Q: What is the target?

A: Bacterial dihydrofolate reductase, the enzyme that reduces dihydrofolate to tetrahydrofolate. The binder is an antibody Fv. All structures and binding outcomes here come from computation, not measurement.

Q: These are the sequences.

Target: MRISTIAAVASNGVIGKDNGLVWSLPTDMRFFMETTAGHVVITGRKNYESIPEKYRPLKGRTNIVITRNRDYRAEGAIVVHDLRDALDKAHAMGETECFIIGGGQIYRHALVGNMVDTQYITHVDASPEGDAYYPENAWSNWSEEQLQSHDADEKHDHAYVIKRYERPSS

Starting Fv: VH: EVQLVQSGAEVKKPGESLKISCKGSGYTFTEYTIHWVRQAPGQRLEWMGSINTFTGNPAYNQKFKDRFVFSLDTSVSTAYLQISSLKAEDTAVYYCARDRWFYLEYWGQGTTVTVSS VL: DIQMTQSPSSVSASVGDRVTITCSASQGILSMLNWYQQKPGKAPKLLIYHASKLQSGVPSRFSGSGSGTDFTLTISSLQPEDFATYYCQYSFSKPYTFGGGTKLEIK

A model of the two together, with the target as the first chain:
Amino acid sequence: MRISTIAAVASNGVIGKDNGLVWSLPTDMRFFMETTAGHVVITGRKNYESIPEKYRPLKGRTNIVITRNRDYRAEGAIVVHDLRDALDKAHAMGETECFIIGGGQIYRHALVGNMVDTQYITHVDASPEGDAYYPENAWSNWSEEQLQSHDADEKHDHAYVIKRYERPSS
Amino acid sequence: EVQLVQSGAEVKKPGESLKISCKGSGYTFTEYTIHWVRQAPGQRLEWMGSINTFTGNPAYNQKFKDRFVFSLDTSVSTAYLQISSLKAEDTAVYYCARDRWFYLEYWGQGTTVTVSS
Amino acid sequence: DIQMTQSPSSVSASVGDRVTITCSASQGILSMLNWYQQKPGKAPKLLIYHASKLQSGVPSRFSGSGSGTDFTLTISSLQPEDFATYYCQYSFSKPYTFGGGTKLEIK
């Protein structure tokens, strides 16, 4: 099973503030929805709760929510208590590529734990204030491919470039 | 305080080998990539490549894929540049630098290498 | 590979002058361009990162601007300690590339 992250990351590493997004990028959101469609998505509880309630769970995807709260319930989602359990459930379901969609602690656990095969990163041309960060060094020396670029416009707060980073074979 | 301290100047003959060290302090060594940058006398700065200090995976500028090897000893927070089969054109100052979000924030003092017969 | 064109290659100026150095990329690089100062016999020092962000401890007379393909470093009022070589650097994708440098000399 391929383990992938997918994230929008500012130039200064920010991915969020006050449990929310720091920008509006509709075409990047479309990339996220299309790329993860039909796959298992793995998220921490706080990141899951940052999704507007009417869009939870994300349709067309198996949603796995990680929380230490053993009494936590999320209708239509699978609740687990650590990242290894989430990965094991995705594998047992016959998943070929699962997506870790945040938040910052879950990204860090997966990347510091050297579990990730692929990182889909939207590099957002901004340096906002934030309290959630993507791990430094995470894509360093990974092979990279530019998938998409988009200028800032009426509907997009910032220019961005989407890259796919893949773990080096050696 | 973040510091990168490099090994001292080297004078070598063609065909010999050398190993330059770069010791990081004041931060978590494995959280930041180390880059190697060369500057021949009177020339521009030239990116040689980098090493991911967590995984140990190097990436080389194609010009430096031969005779140049990056390595680590994370137990002592040290990166190494090894140059084999030294040539006169390897005469340069070699810098290590620490990456952060696509910029080189901290630099070592440089190691002067002179290769002459 | 992205080509970086830095100009001028050298400039003579007097203390108090305003100096502008330019760097152009062969294709769009967002704001992923950095500026370094290097004095003879010394390691490079980061001045500006991500096109316009001033590194801690760098005097406010230094400023950077630009995005996409065209970038500038400006010194608003030149000081004696500013006579050095300046390099732009692209680092968004490998290989990372330094510009050719601009030598700033006393007139």

Where is the site?

A: It centres on the loop from Tyr134 to Trp142. Around this lie loop residues Ser11, Asn12, Asp125 and Ser127, strand residues His123, Glu144, Val161 and Lys163, and Val112 in a helix. Target residues have no prefix, while H: and L: mark the antibody's heavy and light chains, each numbered sequentially.

Q: What does H:T33D/H:W101Y do to the starting design?

A: It is expected to be a far weaker binder, with no reliable pose. H:Thr33 in CDR-H1 originally hydrogen-bonds to Asn137 and Ser140. H:Trp101 in CDR-H3 lies against Asn12, Gly13, Tyr134, Pro135, Glu136 and Trp139, and hydrogen-bonds to Glu136. Tyrosine may cover too little of that surface, and aspartate brings charge to a neutral contact, but their effects cannot be separated.

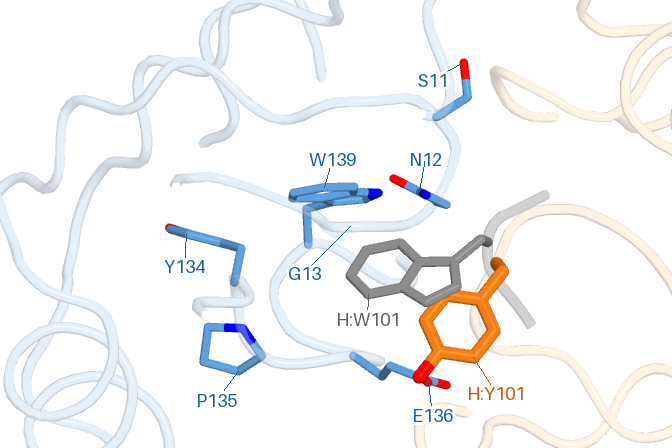
H:W101Y, laid onto the earlier pose near Asn12, Glu136 and Trp139, with the old side chain gray, the new one orange and target residues blue. Each close-up shows one of several predicted models, with close polar atoms joined by dashes; a bond that most other predictions lack is treated as absent in the text.

Q: How about L:L30F/L:K53E?

A: This pair is computed to be unfavorable. In CDR-L1, L:Phe30 keeps the leucine's packing on Asp125 and Val161 and adds Ala159. Position L:53 in CDR-L2 only grazes Ser127 with either charge. Elsewhere, L:Met32 loses Ser11, and L:Lys94 loses its hydrogen bond to the Trp142 backbone. The larger ring may shift the light chain, though the charge reversal could also matter.

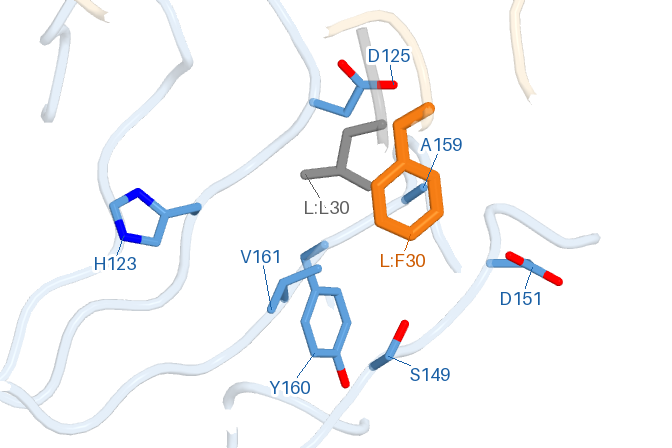
L:L30F beside the target's Asp125, Ala159 and Val161.

Q: And H:W101I alone?

A: A much weaker binder is expected, again without a dependable pose. Isoleucine is hydrophobic, but it lacks both the broad indole ring and its hydrogen-bond donor. The contacts spanning Asn12 to Trp139 appear to need more than a greasy side chain.

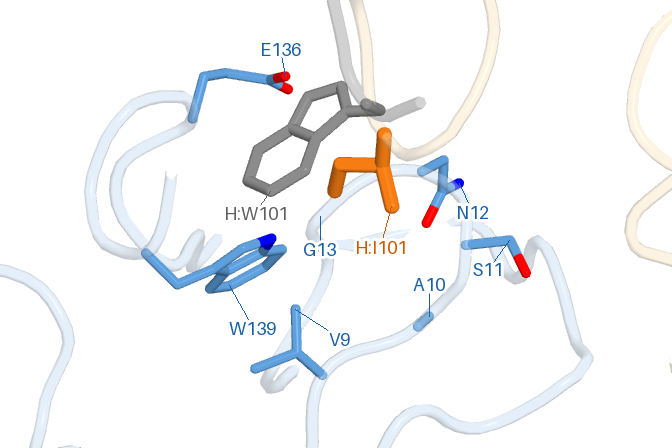
H:W101I with the target's Asn12, Gly13, Glu136 and Trp139.

Q: What happens with H:N57L?

A: The variant is expected to be a stronger binder and becomes the running best. This CDR-H2 position keeps its backbone hydrogen bond to Asn141 and its packing on Pro168, and leucine now packs on Asn141 too. A nonpolar side chain plausibly suits the proline's neighbourhood in this design, even though H:Thr33 gives up its backbone bond to Asn137.

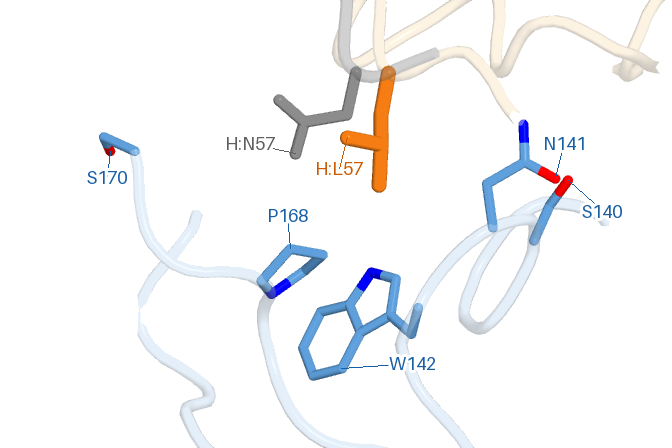
H:N57L near the target's Asn141 and Pro168.

Q: What about adding H:Y32H/L:S93P?

A: That is computed to be unfavorable. In CDR-H1, H:His32 trades tyrosine's packing on Glu136 for a hydrogen bond. H:Thr33 regains its backbone bond, and H:Arg100 packs on Glu136. In CDR-L3, however, L:Ser93 had hydrogen-bonded to Glu144 and Lys163, which proline hardly reaches. L:Phe92 also loses its backbone bond to Lys163, and L:Lys94 its salt bridge to Glu144. Proline, rigid and lacking a hydroxyl, is the likelier cause.

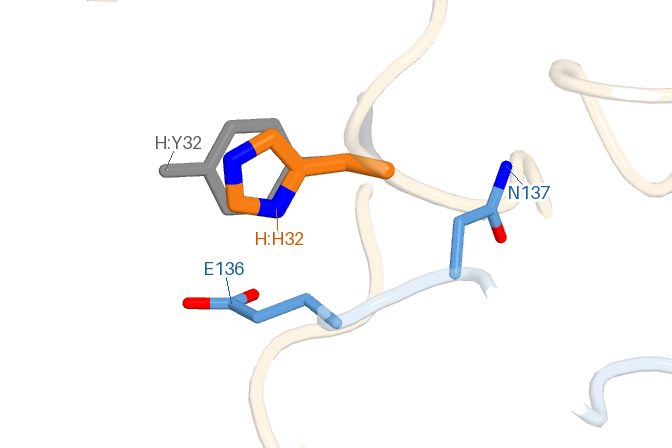
H:Y32H next to the target's Glu136 and Asn137.

Q: How does H:N52E/L:S31V fare?

A: It is expected to be a far weaker binder, and no convincing pose emerges. In the running best, H:Asn52 in CDR-H2 hydrogen-bonds to the backbones of Asn137 and Ser140, and L:Ser31 in CDR-L1 bonds to Asp125 through both backbone and side chain. Neither glutamate's carboxylate nor valine's side chain can donate a hydrogen bond, so either replacement could be responsible.

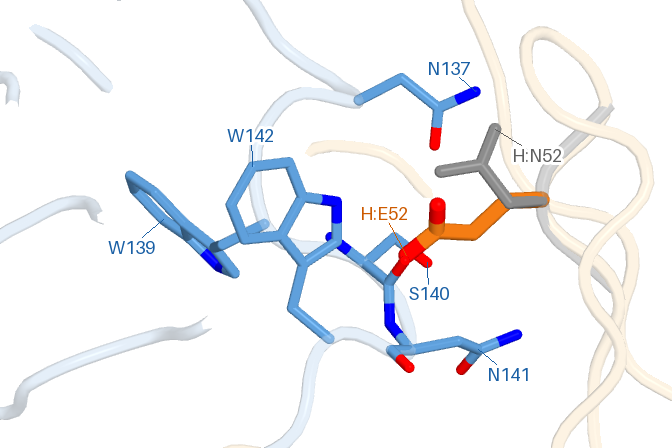
H:N52E, laid onto the earlier pose beside the target's Asn137 and Ser140.

Q: And H:D99E/L:Y96W?

A: The pair is computed to be favorable and is carried forward. Neither original residue, in CDR-H3 and CDR-L3 respectively, touches the target steadily. Afterwards H:Glu99 just brushes Ser140, and L:Trp96 still makes no lasting contact. H:Thr33 and H:Asn52 each lose a hydrogen bond to Asn137, and L:Lys94 loses its salt bridge to Glu144. The contacts do not explain the gain, though the larger side chains might support the loops from within.

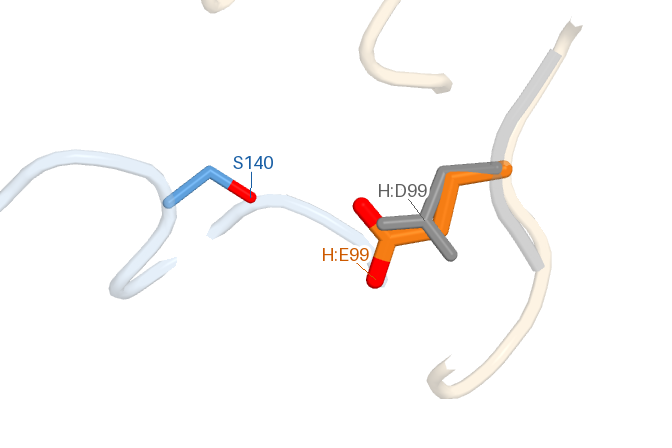
H:D99E with the target's Ser140.

Q: What does H:L57N/H:L104F give?

A: It is computed to be about neutral, so the running best stands. Back as asparagine, H:57 stops packing on Asn141 but keeps Pro168 and its backbone bond. H:104 in CDR-H3 has no stable target contact as leucine or phenylalanine. L:Ser93 picks up a hydrogen bond to Lys163.

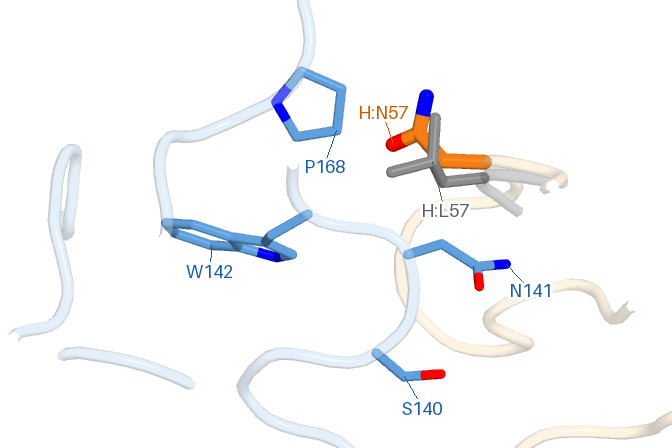
H:L57N among the target's Ser140, Asn141 and Pro168.

Q: And H:L57N by itself?

A: Expected binding is again roughly unchanged, and leucine stays. The same packing on Asn141 disappears at no evident cost, so leucine's earlier advantage seems to depend on the surrounding design. The comparison also suggests that H:L104F did little in the preceding variant.

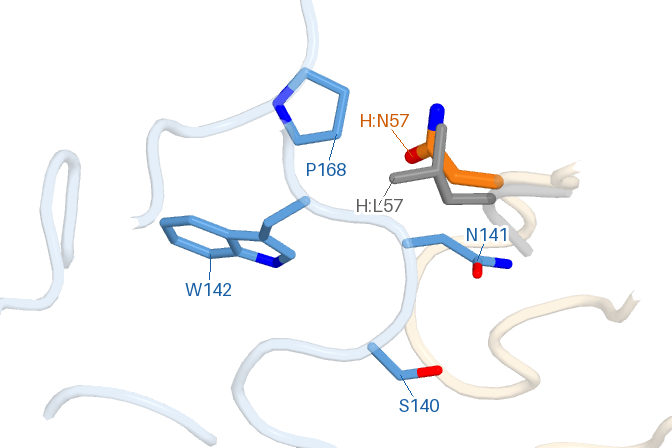
H:L57N alone, with the target's Asn141 and Pro168.

Q: What about H:L104F/L:K94H?

A: This variant is expected to be a stronger binder and takes over as the running best. H:Phe104 still has no steady hold on the target. In CDR-L3, L:Lys94 had packed on and hydrogen-bonded to Asn141, whereas histidine only skims it. L:Ser93 gains the bond to Lys163, but that also appeared in a neutral variant, so the contacts leave the improvement unexplained. Histidine may contribute, but it is not tested alone.

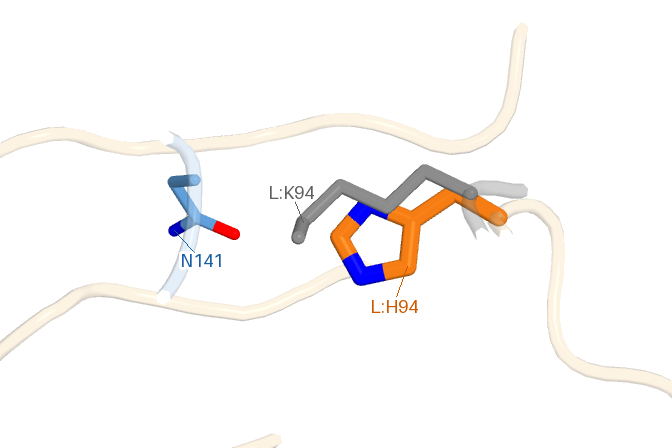
L:K94H beside the target's Asn141.

Q: How does H:S50A/L:F92Y compare?

A: It is computed to be strongly unfavorable. In CDR-H2, alanine keeps the backbone bond from H:50 to Asn141 but loses the one made by serine's hydroxyl. In CDR-L3, L:Tyr92 packs on His123, Val161 and Lys163 just as phenylalanine does, and H:Leu57 gains packing on Asn141. The missing serine bond is the visible loss, although tyrosine's added hydroxyl may also carry a cost.

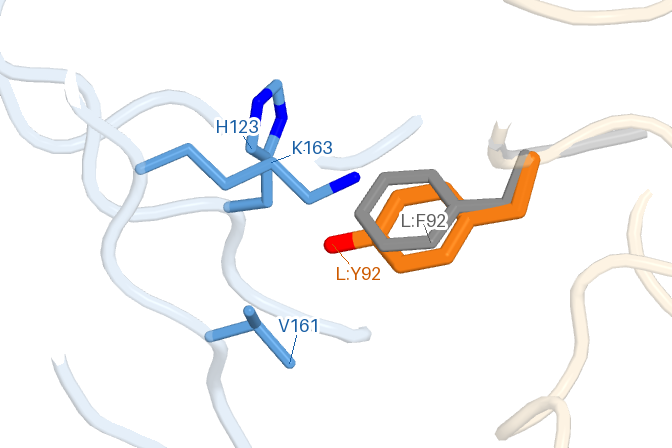
L:F92Y against the target's His123, Val161 and Lys163.

Q: And H:S50A/L:H94W?

A: A much weaker binder is expected here too. L:Trp94 packs on Ser140 and Asn141, more than histidine does, but H:Ala50 loses all steady contact, including both of serine's bonds to Asn141. The bulky ring may crowd this spot. Two large setbacks sharing H:S50A point toward the serine's hydroxyl, without isolating it.

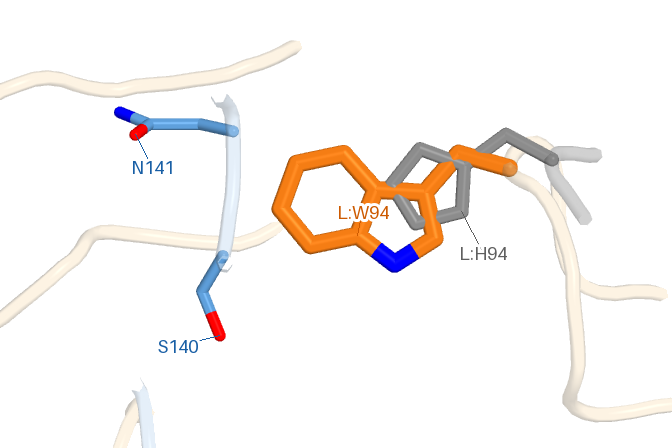
L:H94W near the target's Ser140 and Asn141.

Q: What comes of H:Y32H/H:R100V?

A: The pair is computed to make little difference and is not kept. H:His32 again swaps packing on Glu136 for a hydrogen bond. In CDR-H3, H:Val100 packs on Glu136, which the arginine by now scarcely touches despite their salt bridge in the starting design. That charge pair seems dispensable here, and the tolerance of H:His32 supports suspecting L:Pro93 earlier.

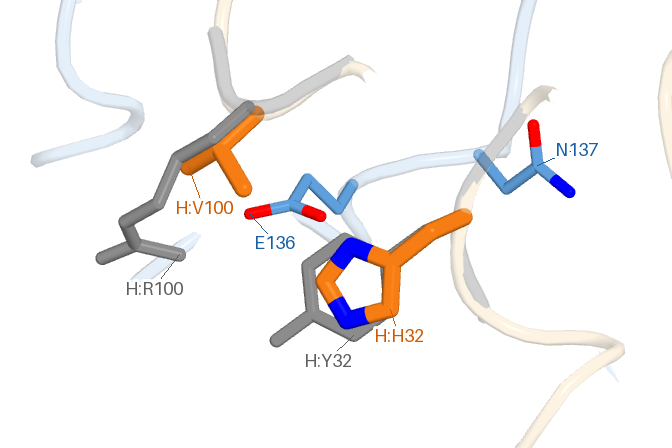
H:Y32H/H:R100V by the target's Glu136 and Asn137.

Q: What does L:S31D do?

A: It is expected to be a far weaker binder. Both of serine's hydrogen bonds to Asp125 vanish. Aspartate bonds to Ser11 and packs on Asp125, but this sets two negative charges close together. Repulsion and the lost bonds probably outweigh the new contacts.

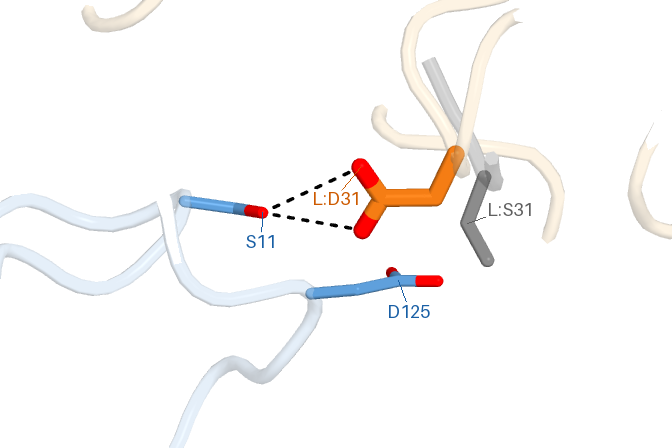
L:S31D with the target's Ser11 and Asp125.

Q: Which design is best overall?

A: The one carrying H:N57L/H:D99E/H:L104F and L:K94H/L:Y96W. It is expected to be a much stronger binder than the start, and its interface is predicted with confidence.

Its sequence: VH: EVQLVQSGAEVKKPGESLKISCKGSGYTFTEYTIHWVRQAPGQRLEWMGSINTFTGLPAYNQKFKDRFVFSLDTSVSTAYLQISSLKAEDTAVYYCARERWFYFEYWGQGTTVTVSS VL: DIQMTQSPSSVSASVGDRVTITCSASQGILSMLNWYQQKPGKAPKLLIYHASKLQSGVPSRFSGSGSGTDFTLTISSLQPEDFATYYCQYSFSHPWTFGGGTKLEIK

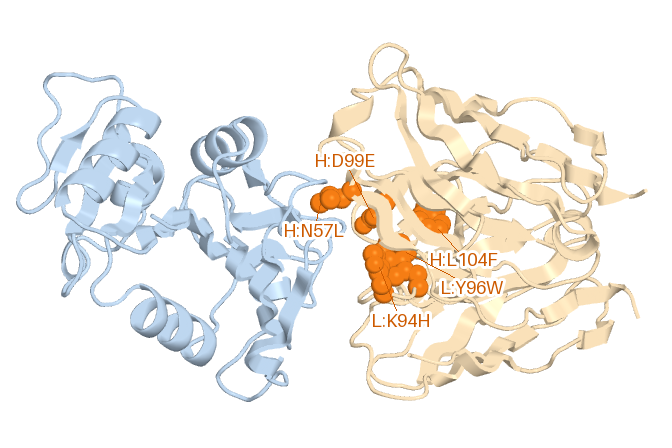
The final complex, with the target pale blue, the binder pale orange and side chains that differ from the start as orange spheres.

Q: What does this target want from a binder?

A: The predictions favor tryptophan at H:101, spreading from Asn12 and Gly13 to the Tyr134–Trp139 stretch, and a small hydrogen-bond donor at L:31 facing Asp125. Single replacements support both choices.

Paired replacements suggest keeping the neutral polar side chains of H:Thr33, H:Ser50 and H:Asn52 along Asn137, Ser140 and Asn141, and L:Ser93 beside Glu144 and Lys163. They also favor retaining L:Leu30 near Asp125 and L:Phe92 against His123, Val161 and Lys163. There appears to be more freedom at H:32, H:57 and H:100, and predicted gains can come from positions with little direct contact.

The predictions argue against shrinking H:101, placing an acid beside Asp125 and, less certainly, removing the hydroxyls at H:50 or L:93. Extra packing alone is a poor guide, since variants with bigger rings at L:30 or L:94 gain contacts yet are expected to be weaker binders.